# A nanobody against an Ignicoccus thioredoxin domain-containing protein

Target sequence: MITSYEEFEEKIKEGVSVVVFTAEWVPASKRLVEKLVEYLENFKVKVIEVDVAMAPRVMSEERVFIIPTVKVYLNGKVVITQEDTTGNVAVDAEHLRRALKEVMKRKGVPLR

Starting nanobody sequence: EVQLVESGGGLVQAGGSLRLSCVASGITISNNEMAWYRQPPGNERDWVATIHGNIKTYADSVKGRFTVSRDNAKNTLYLQMNSLEPEDTATYYCWDRNNNIWGQGTLVTVSS

The two are predicted to dock like this:
């Protein structure tokens, strides 16, 4: 569980990181993590959960104001931000997966 | 007959704003996954933003400057573009993923 900004920076530093900002009072945000692990299992990506109650500095530094928020980082630099939920985490995860494929194709970054 | 028609493009100075519209006919877009793409001169189409239900997903290059939205009463998709930069110069297209329909595009030119 990430609790400091320094730990967060180290985890996203290299490769493709799919970071899900979650909270216990938003159960869909926790389910979205599980769905993304499932939907991205064949991709060379890290799925990382940041519980905003446990790591409030990460939430503030990354300017996250909506839960859930998903940010995708490429070598420590954010390349995608997905905010809120449709109410269906499977749909939310598919949206993220499509955006991930499109952006990484454009950047020439293989996902497998 | 399903048709998407973009409008609102034009010439604007750097730092300026434009609002693009994409009017749909022949379908109701309120429940569809809708996206904006742009094609800079001499380059391939590049993803900009997606909206589905309440979820909004942005490429980092536009996050914080562009806002995608939808007016269900007008069956219209919008892209509010603020703090425009010369790098935003492109033909902007809307896309309905559910029906796989593209608009004709609207040209945005941002001068320095």
């Amino acid at each position: 569980m990430i609790t400091s900004y320094e730990e967060f920076e180290e985890k996203i530093k290299e490769g493709v990181s799919v970071v899900v900002f979650t909270a216990e009072w938003v159960p869909a945000s926790k389910r979205l993590v599980e769905k993304l692990v499932e939907y991205l299992e064949n991709f060379k990506v890290k799925v990382i959960e940041v519980d905003v109650a446990m790591a409030p500095r990460v939430m503030s530094e990354e300017r996250v104001f909506i839960i859930p928020t998903v940010k995708v980082y490429l070598n420590g630099k954010v390349v995608i931000t997905q905010e809120d939920t449709t109410g269906n985490v499977a749909v939310d995860a598919e949206h993220l997966r499509r955006a991930l494929k499109e952006v990484m194709k454009r950047k020439g970054v293989p996902l497998r | 007959e399903v048709q998407l028609v973009e409008s609102g493009g034009g010439l604007v100075q750097a730092g300026g704003s434009l609002r693009l519209s994409c009017v749909a006919s022949g379908i109701t877009i309120s429940n569809n996954e809708m996206a904006w793409y742009r094609q800079p001169p001499g380059n391939e189409r590049d993803w900009v933003a997606t909206i589905h239900g309440n979820i909004k997903t942005y490429a980092d290059s536009v996050k914080g400057r562009f806002t995608v939205s939808r007016d269900n009463a007008k069956n219209t998709l919008y892209l509010q573009m603020n703090s425009l930069e010369p790098e935003d110069t492109a033909t902007y297209y809307c896309w309905d993923r559910n029906n796989n329909i593209w608009g004709q595009g609207t040209l945005v030119t941002v001068s320095s």

The target was a thioredoxin domain-containing protein from Ignicoccus, or possibly one domain of it. The site comprised strand residues Lys71 and Val78 to Glu83, a loop from Asp84 to Thr86, and a helical face from Val91 to Arg106.

All structures and binding effects were computed, and experiments might show otherwise. Each variant was made from, and compared with, the best design so far, called the incumbent. Numbering is sequential along each chain and follows no antibody scheme.

## CDR2 at the target's strand and loop

The first variant had glutamine in place of Ile55, in the binder's CDR2. Isoleucine had no assignable contacts, because the starting design could not be placed reliably on the target. Predicted binding was far stronger, and the variant became the incumbent. Gln55 hydrogen-bonded to target Gln82, Asp92 and His95 and to the backbone of Asp84, while resting against Gln82, Asp84, Thr85 and Thr86. An amide both donates and accepts hydrogen bonds, which probably suited this polar site better than a hydrocarbon.

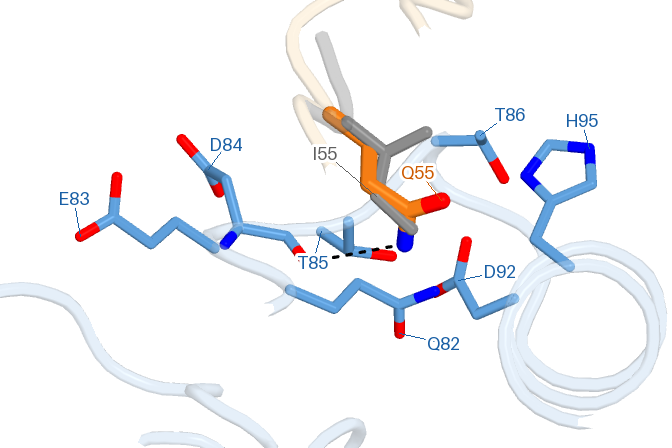
Glutamine (orange) in place of Ile55 (gray), with target residues in blue, including Gln82, Asp92 and His95. The close-ups each come from a single predicted structure, whose polar contacts are dashed; the discussion ignores those that don't recur across predictions.

Tyrosine was then put in place of Gln55, the center of that network. The edit was predicted to be highly unfavorable for binding. No dependable complex emerged, perhaps because the rigid ring was too bulky and could not reproduce the amide's bonds.

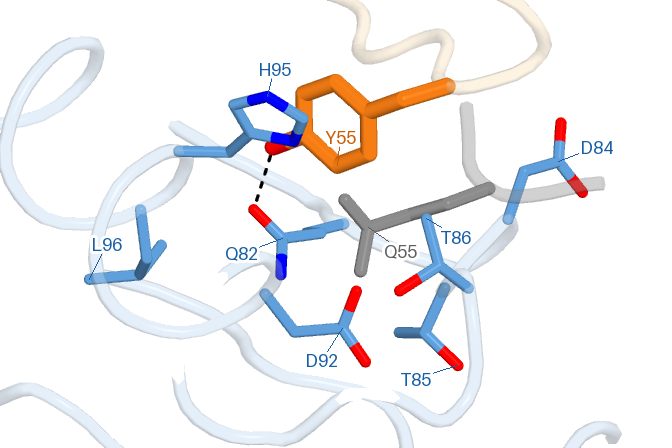
Tyrosine in place of Gln55, with target Gln82, Asp92, His95 and Leu96.

The next variant had arginine in place of Thr57, which lay against target Gln82. Its modelled grip loosened sharply, and its position on the target became uncertain. A long, charged side chain may not have fitted beside the strand.

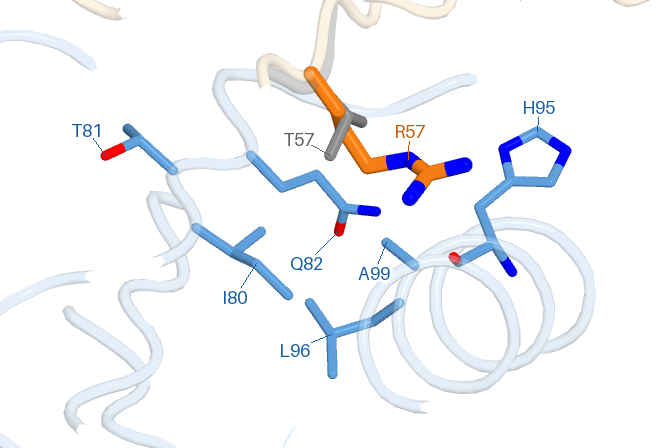
Arginine in place of Thr57, overlaid on the earlier complex, with target Ile80, Gln82 and His95.

Proline in place of Thr57 altered the same contact with target Gln82. This variant was predicted to be strongly affinity-lowering and gave no reliable structure. Proline restricts the backbone and lacks an amide hydrogen, so it may have disturbed the pairing of the neighboring binder residues with the target strand.

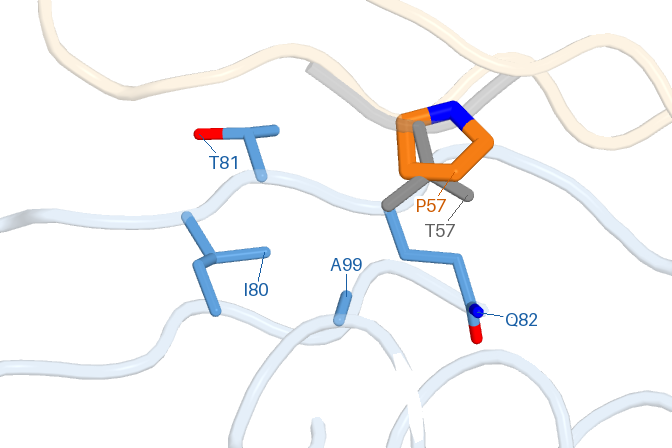
Proline in place of Thr57, overlaid on the earlier complex, with target Ile80, Thr81 and Gln82.

Another variant had serine in place of Gln55, the partner of target Gln82, Asp92 and His95. Its computed binding was far weaker than the incumbent's, with no settled arrangement. Although polar, serine was probably too short to link strand and helix.

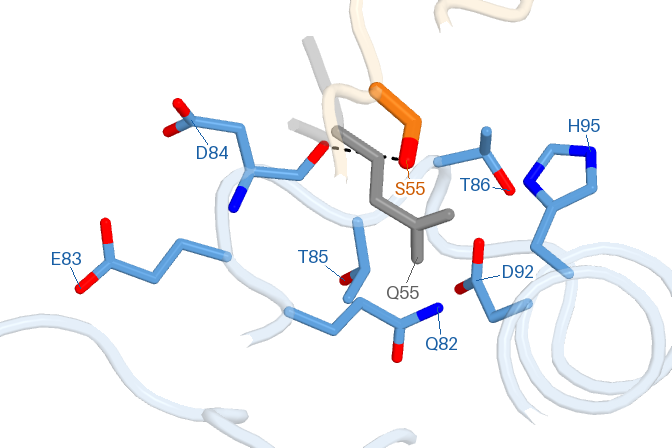
Serine in place of Gln55, with target Gln82, Asp92 and His95.

Serine in place of Thr57 kept a hydroxyl beside target Gln82 and removed a methyl group. The edit was computed to be very unfavorable, leaving no trustworthy contacts to inspect. Taken with arginine and proline, it suggested that threonine's compact, branched shape mattered, either for packing or for holding the backbone extended.

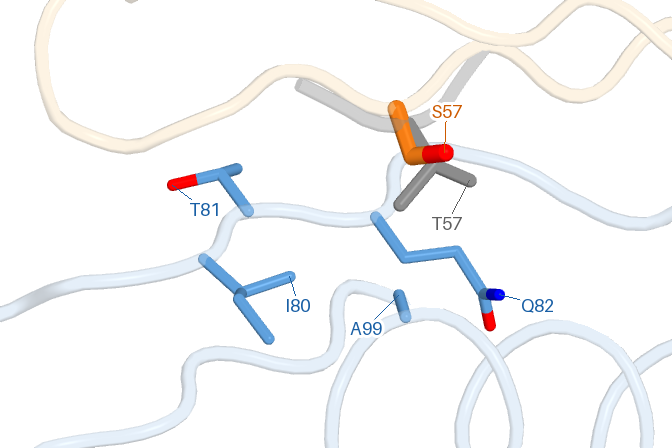
Serine in place of Thr57, overlaid on the earlier complex, with target Ile80, Thr81 and Gln82.

Arginine was next put in place of Tyr58, whose backbone hydrogen-bonded to that of target Thr81. The predicted grip tightened, and this variant, carrying Gln55 and Arg58, became the incumbent. Arginine kept the backbone bond, leaned on Thr81 and formed a salt bridge with target Glu83, while binder Lys63 lost its own contacts with those residues. Arg58 may have been better placed than Lys63 to pair with the acidic side chain.

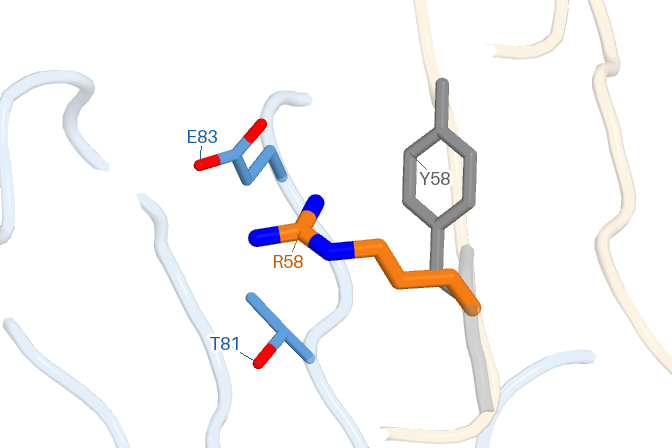
Arginine in place of Tyr58, with target Thr81 and Glu83.

Valine in place of Arg58 put a short, branched side chain where arginine met target Thr81 and Glu83. The prediction classed it as strongly affinity-lowering, and the complex was no longer well defined. Loss of the salt bridge was unlikely to be the whole cause, since tyrosine had supported a complex without it. Side-chain length may also have counted.

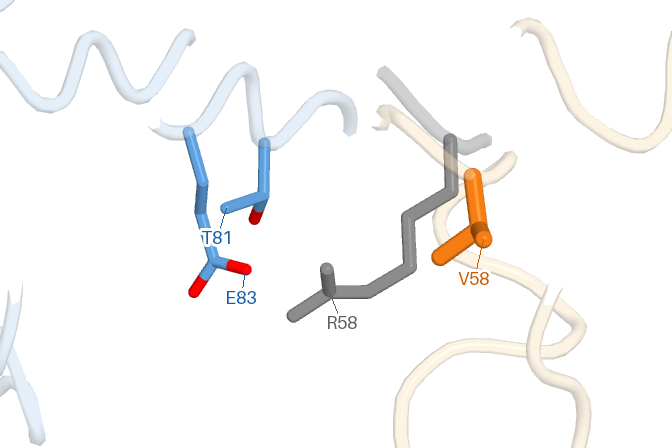
Valine in place of Arg58, overlaid on the earlier complex, with target Thr81 and Glu83.

## The three CDRs across the helix and strand

In CDR1, arginine was put in place of Glu33, which touched and hydrogen-bonded to target His95 and formed a salt bridge with target Arg98. Binding was predicted to be far weaker than the incumbent's. No credible complex was found, plausibly because reversing the charge turned attraction to Arg98 into repulsion.

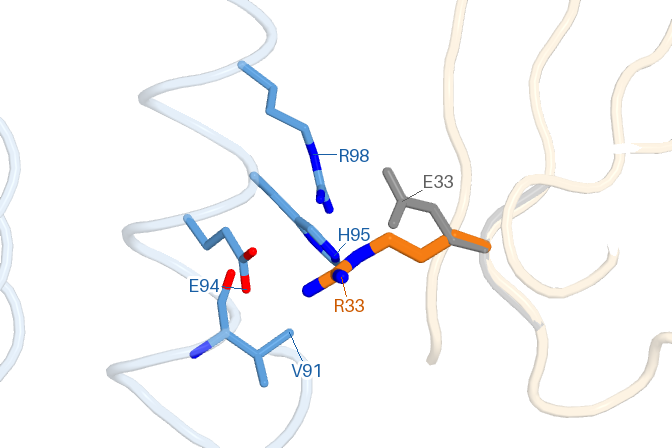
Arginine in place of Glu33, overlaid on the earlier complex, with target Glu94, His95 and Arg98.

In CDR3, threonine was put in place of Arg97, which lay against target Arg98 despite their like charges. The edit was highly unfavorable for modelled binding, and the binder's placement became unreliable. Any relief from repulsion was apparently outweighed, perhaps because threonine could not reach Arg98.

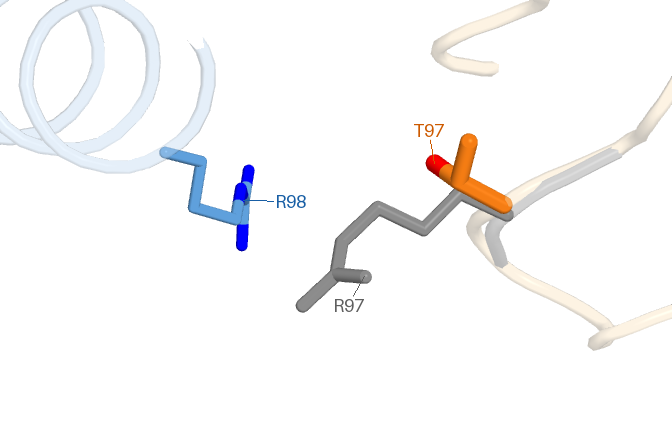
Threonine in place of Arg97, overlaid on the earlier complex, with target Arg98.

Proline in place of Lys56 changed a CDR2 residue whose backbone hydrogen-bonded to that of target Glu83. The computed grip loosened greatly, with no clear binding geometry. Proline's ring and missing amide hydrogen probably interfered with the backbone pairing.

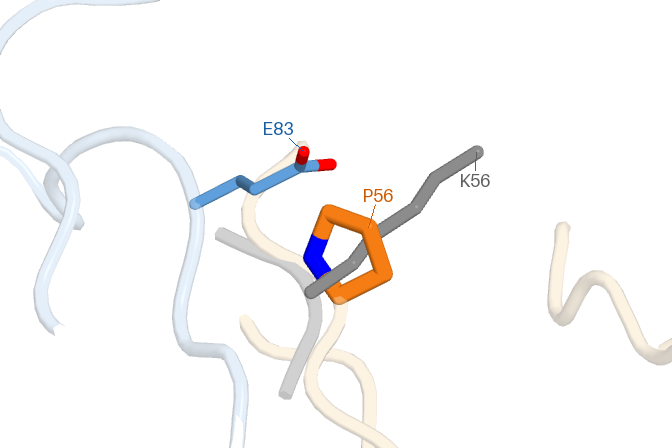
Proline in place of Lys56, overlaid on the earlier complex, with target Glu83.

Also in CDR2, tyrosine was put in place of His52, which touched target Thr86 and His95 and hydrogen-bonded to the latter. The variant was predicted to be roughly affinity-preserving and was not carried forward. Tyrosine lost the hydrogen bond, kept the packing and also reached target Val91. Elsewhere, binder Asp60 gained a hydrogen bond to the backbone of target Thr81, binder Arg58 approached the like-charged target Lys71, and binder Gln55 lost contact with target Thr85. These gains and losses may have cancelled.

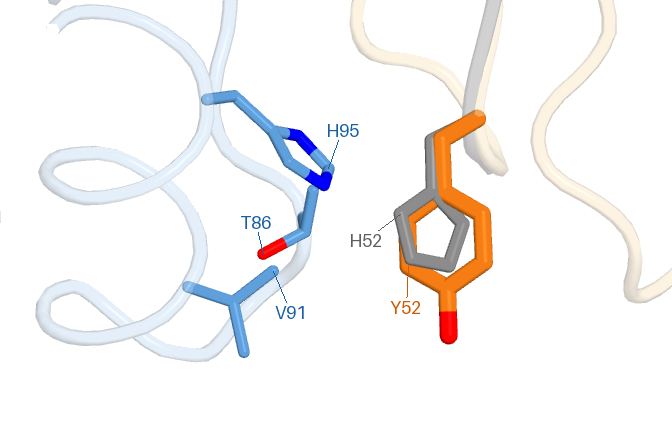
Tyrosine in place of His52, with target Thr86, Val91 and His95.

Isoleucine in place of Arg58 offered a larger hydrocarbon than valine at the contact with target Thr81 and Glu83. Predicted binding was much weaker than the incumbent's, and no contacts could be assigned. Like valine, isoleucine is nonpolar and branches next to the backbone, so it may have been a poor substitute for the longer, polar-tipped arginine or tyrosine.

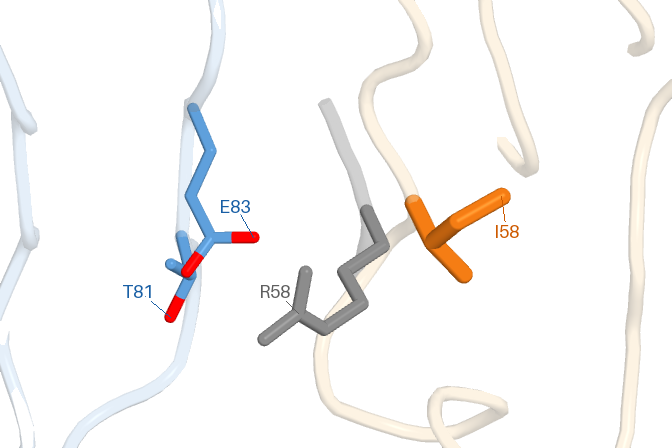
Isoleucine in place of Arg58, with target Thr81 and Glu83.

Asparagine in place of Gln55 shortened the side chain that bonded to target Gln82, Asp92 and His95. The edit was about neutral for computed binding, and glutamine stayed. Asparagine kept the hydrogen bonds to Gln82 and Asp92, lost those to His95 and Asp84, and paired its backbone with that of target Thr85. Binder Asn54 gained contact with target Asp84, while binder Glu33 lost its hydrogen bond to His95. Set against isoleucine, tyrosine and serine, this pointed to the amide as the important feature.

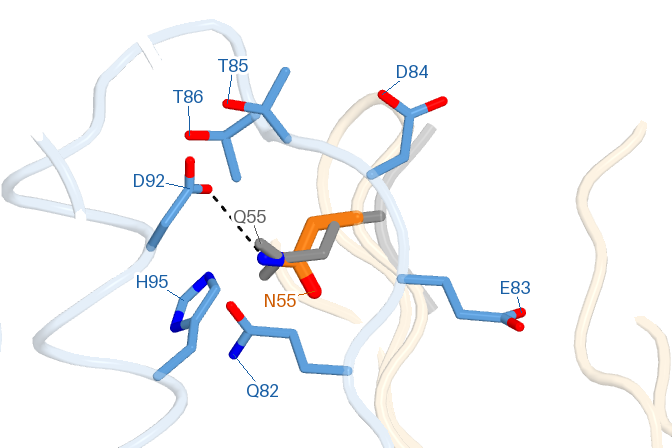
Asparagine in place of Gln55, with target Gln82, Thr85 and Asp92.

Tyrosine in place of Arg97 brought a large, uncharged side chain to the contact with target Arg98. The modelled grip neither tightened nor loosened appreciably, so arginine was retained. Tyrosine still rested on Arg98, without the like-charge pairing. Together with the threonine variant, this suggested that reach and surface mattered more here than charge.

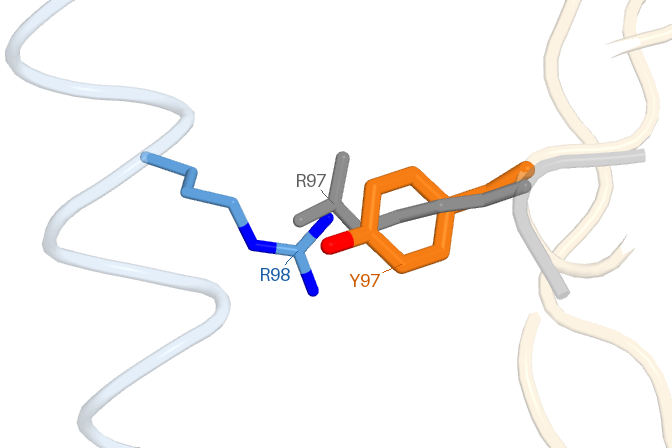
Tyrosine in place of Arg97, with target Arg98.

## The strand and tip of CDR2

Alanine in place of Arg58 reduced the side chain meeting target Thr81 and Glu83 to a methyl group. The variant was computed to be strongly affinity-lowering and could not be positioned with confidence. Because alanine is unbranched, branching alone could not explain the pattern at this position, and a need for length or a polar tip seemed likelier.

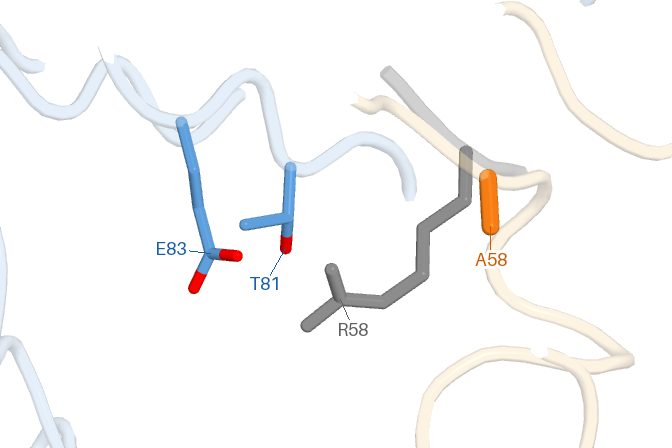
Alanine in place of Arg58, overlaid on the earlier complex, with target Thr81 and Glu83.

Lysine was then put in place of Gly53, which had no consistent contact with the target. Predicted binding was stronger, and Lys53 joined Gln55 and Arg58 in a new incumbent. The lysine lay against target Thr86, while binder Arg58 came near the like-charged target Lys71 and binder Trp47 lost contact with target Glu102. The added packing or a less flexible backbone may have helped, but no salt bridge appeared to implicate lysine's charge.

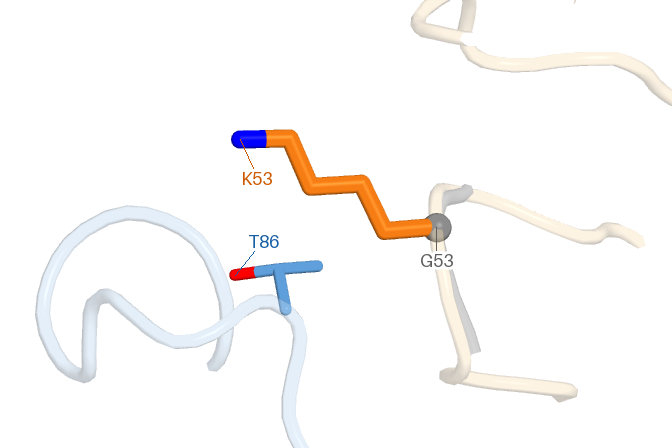
Lysine in place of Gly53, with target Thr86.

Histidine in place of Asn54 changed a residue that only grazed target Glu83, Asp84 and Thr85. The edit was predicted to be about neutral for binding and was not kept. Histidine brushed the same residues just as lightly, suggesting that neither side chain contributed much.

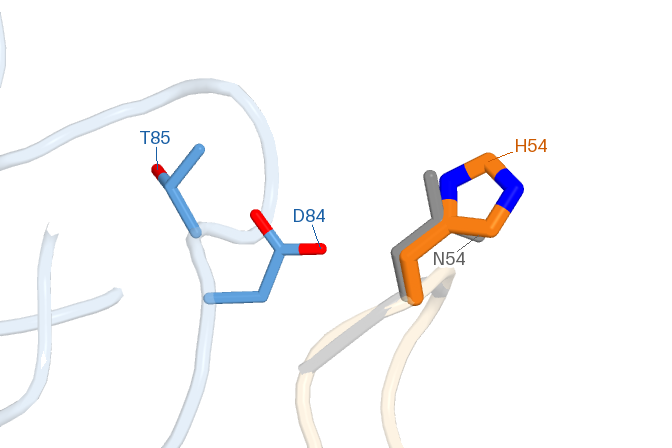
Histidine in place of Asn54, with target Asp84 and Thr85.

## The whole interface

The best design overall had lysine in place of Gly53, glutamine in place of Ile55 and arginine in place of Tyr58. It was predicted to bind far better than the start, and its interface was modelled with confidence.

Final nanobody sequence: EVQLVESGGGLVQAGGSLRLSCVASGITISNNEMAWYRQPPGNERDWVATIHKNQKTRADSVKGRFTVSRDNAKNTLYLQMNSLEPEDTATYYCWDRNNNIWGQGTLVTVSS

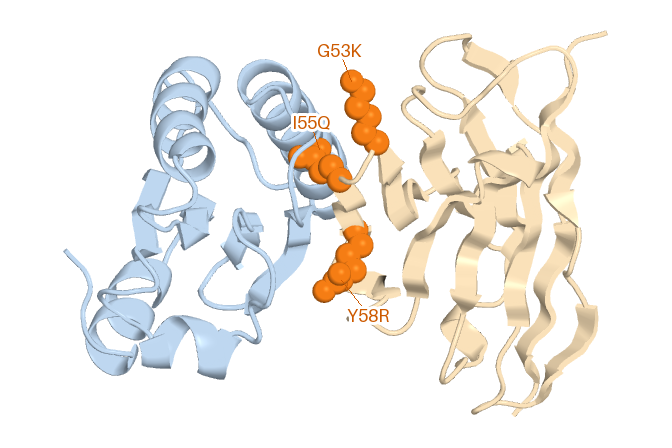
The final complex, with the target pale blue, the binder pale orange and the side chains that differ from the start as orange spheres.

The predictions favored a binder that paired its backbone with the target strand, joining binder Lys56, Arg58 and Asp60 to target Glu83, Thr81 and Val79, respectively. In CDR2 they favored an amide at position 55, threonine at 57, and a long side chain at 58, preferably arginine facing target Glu83. Lysine was preferred to glycine at 53, whereas 52 accepted histidine or tyrosine and 54 asparagine or histidine.

Along the helix, they favored an acidic residue at binder position 33 and a large one at 97, both facing target Arg98. The framework also took part, although these positions were never varied: binder Tyr37 hydrogen-bonded to target Glu102, Asp46 formed a salt bridge with target Arg106, and Trp47 covered target Ala99 and Val103.

The binder changes they disfavored were proline at 56 or 57, arginine or serine at 57, loss of the amide at 55, alanine or branched hydrocarbons at 58, charge reversal at 33, and a short side chain such as threonine at 97.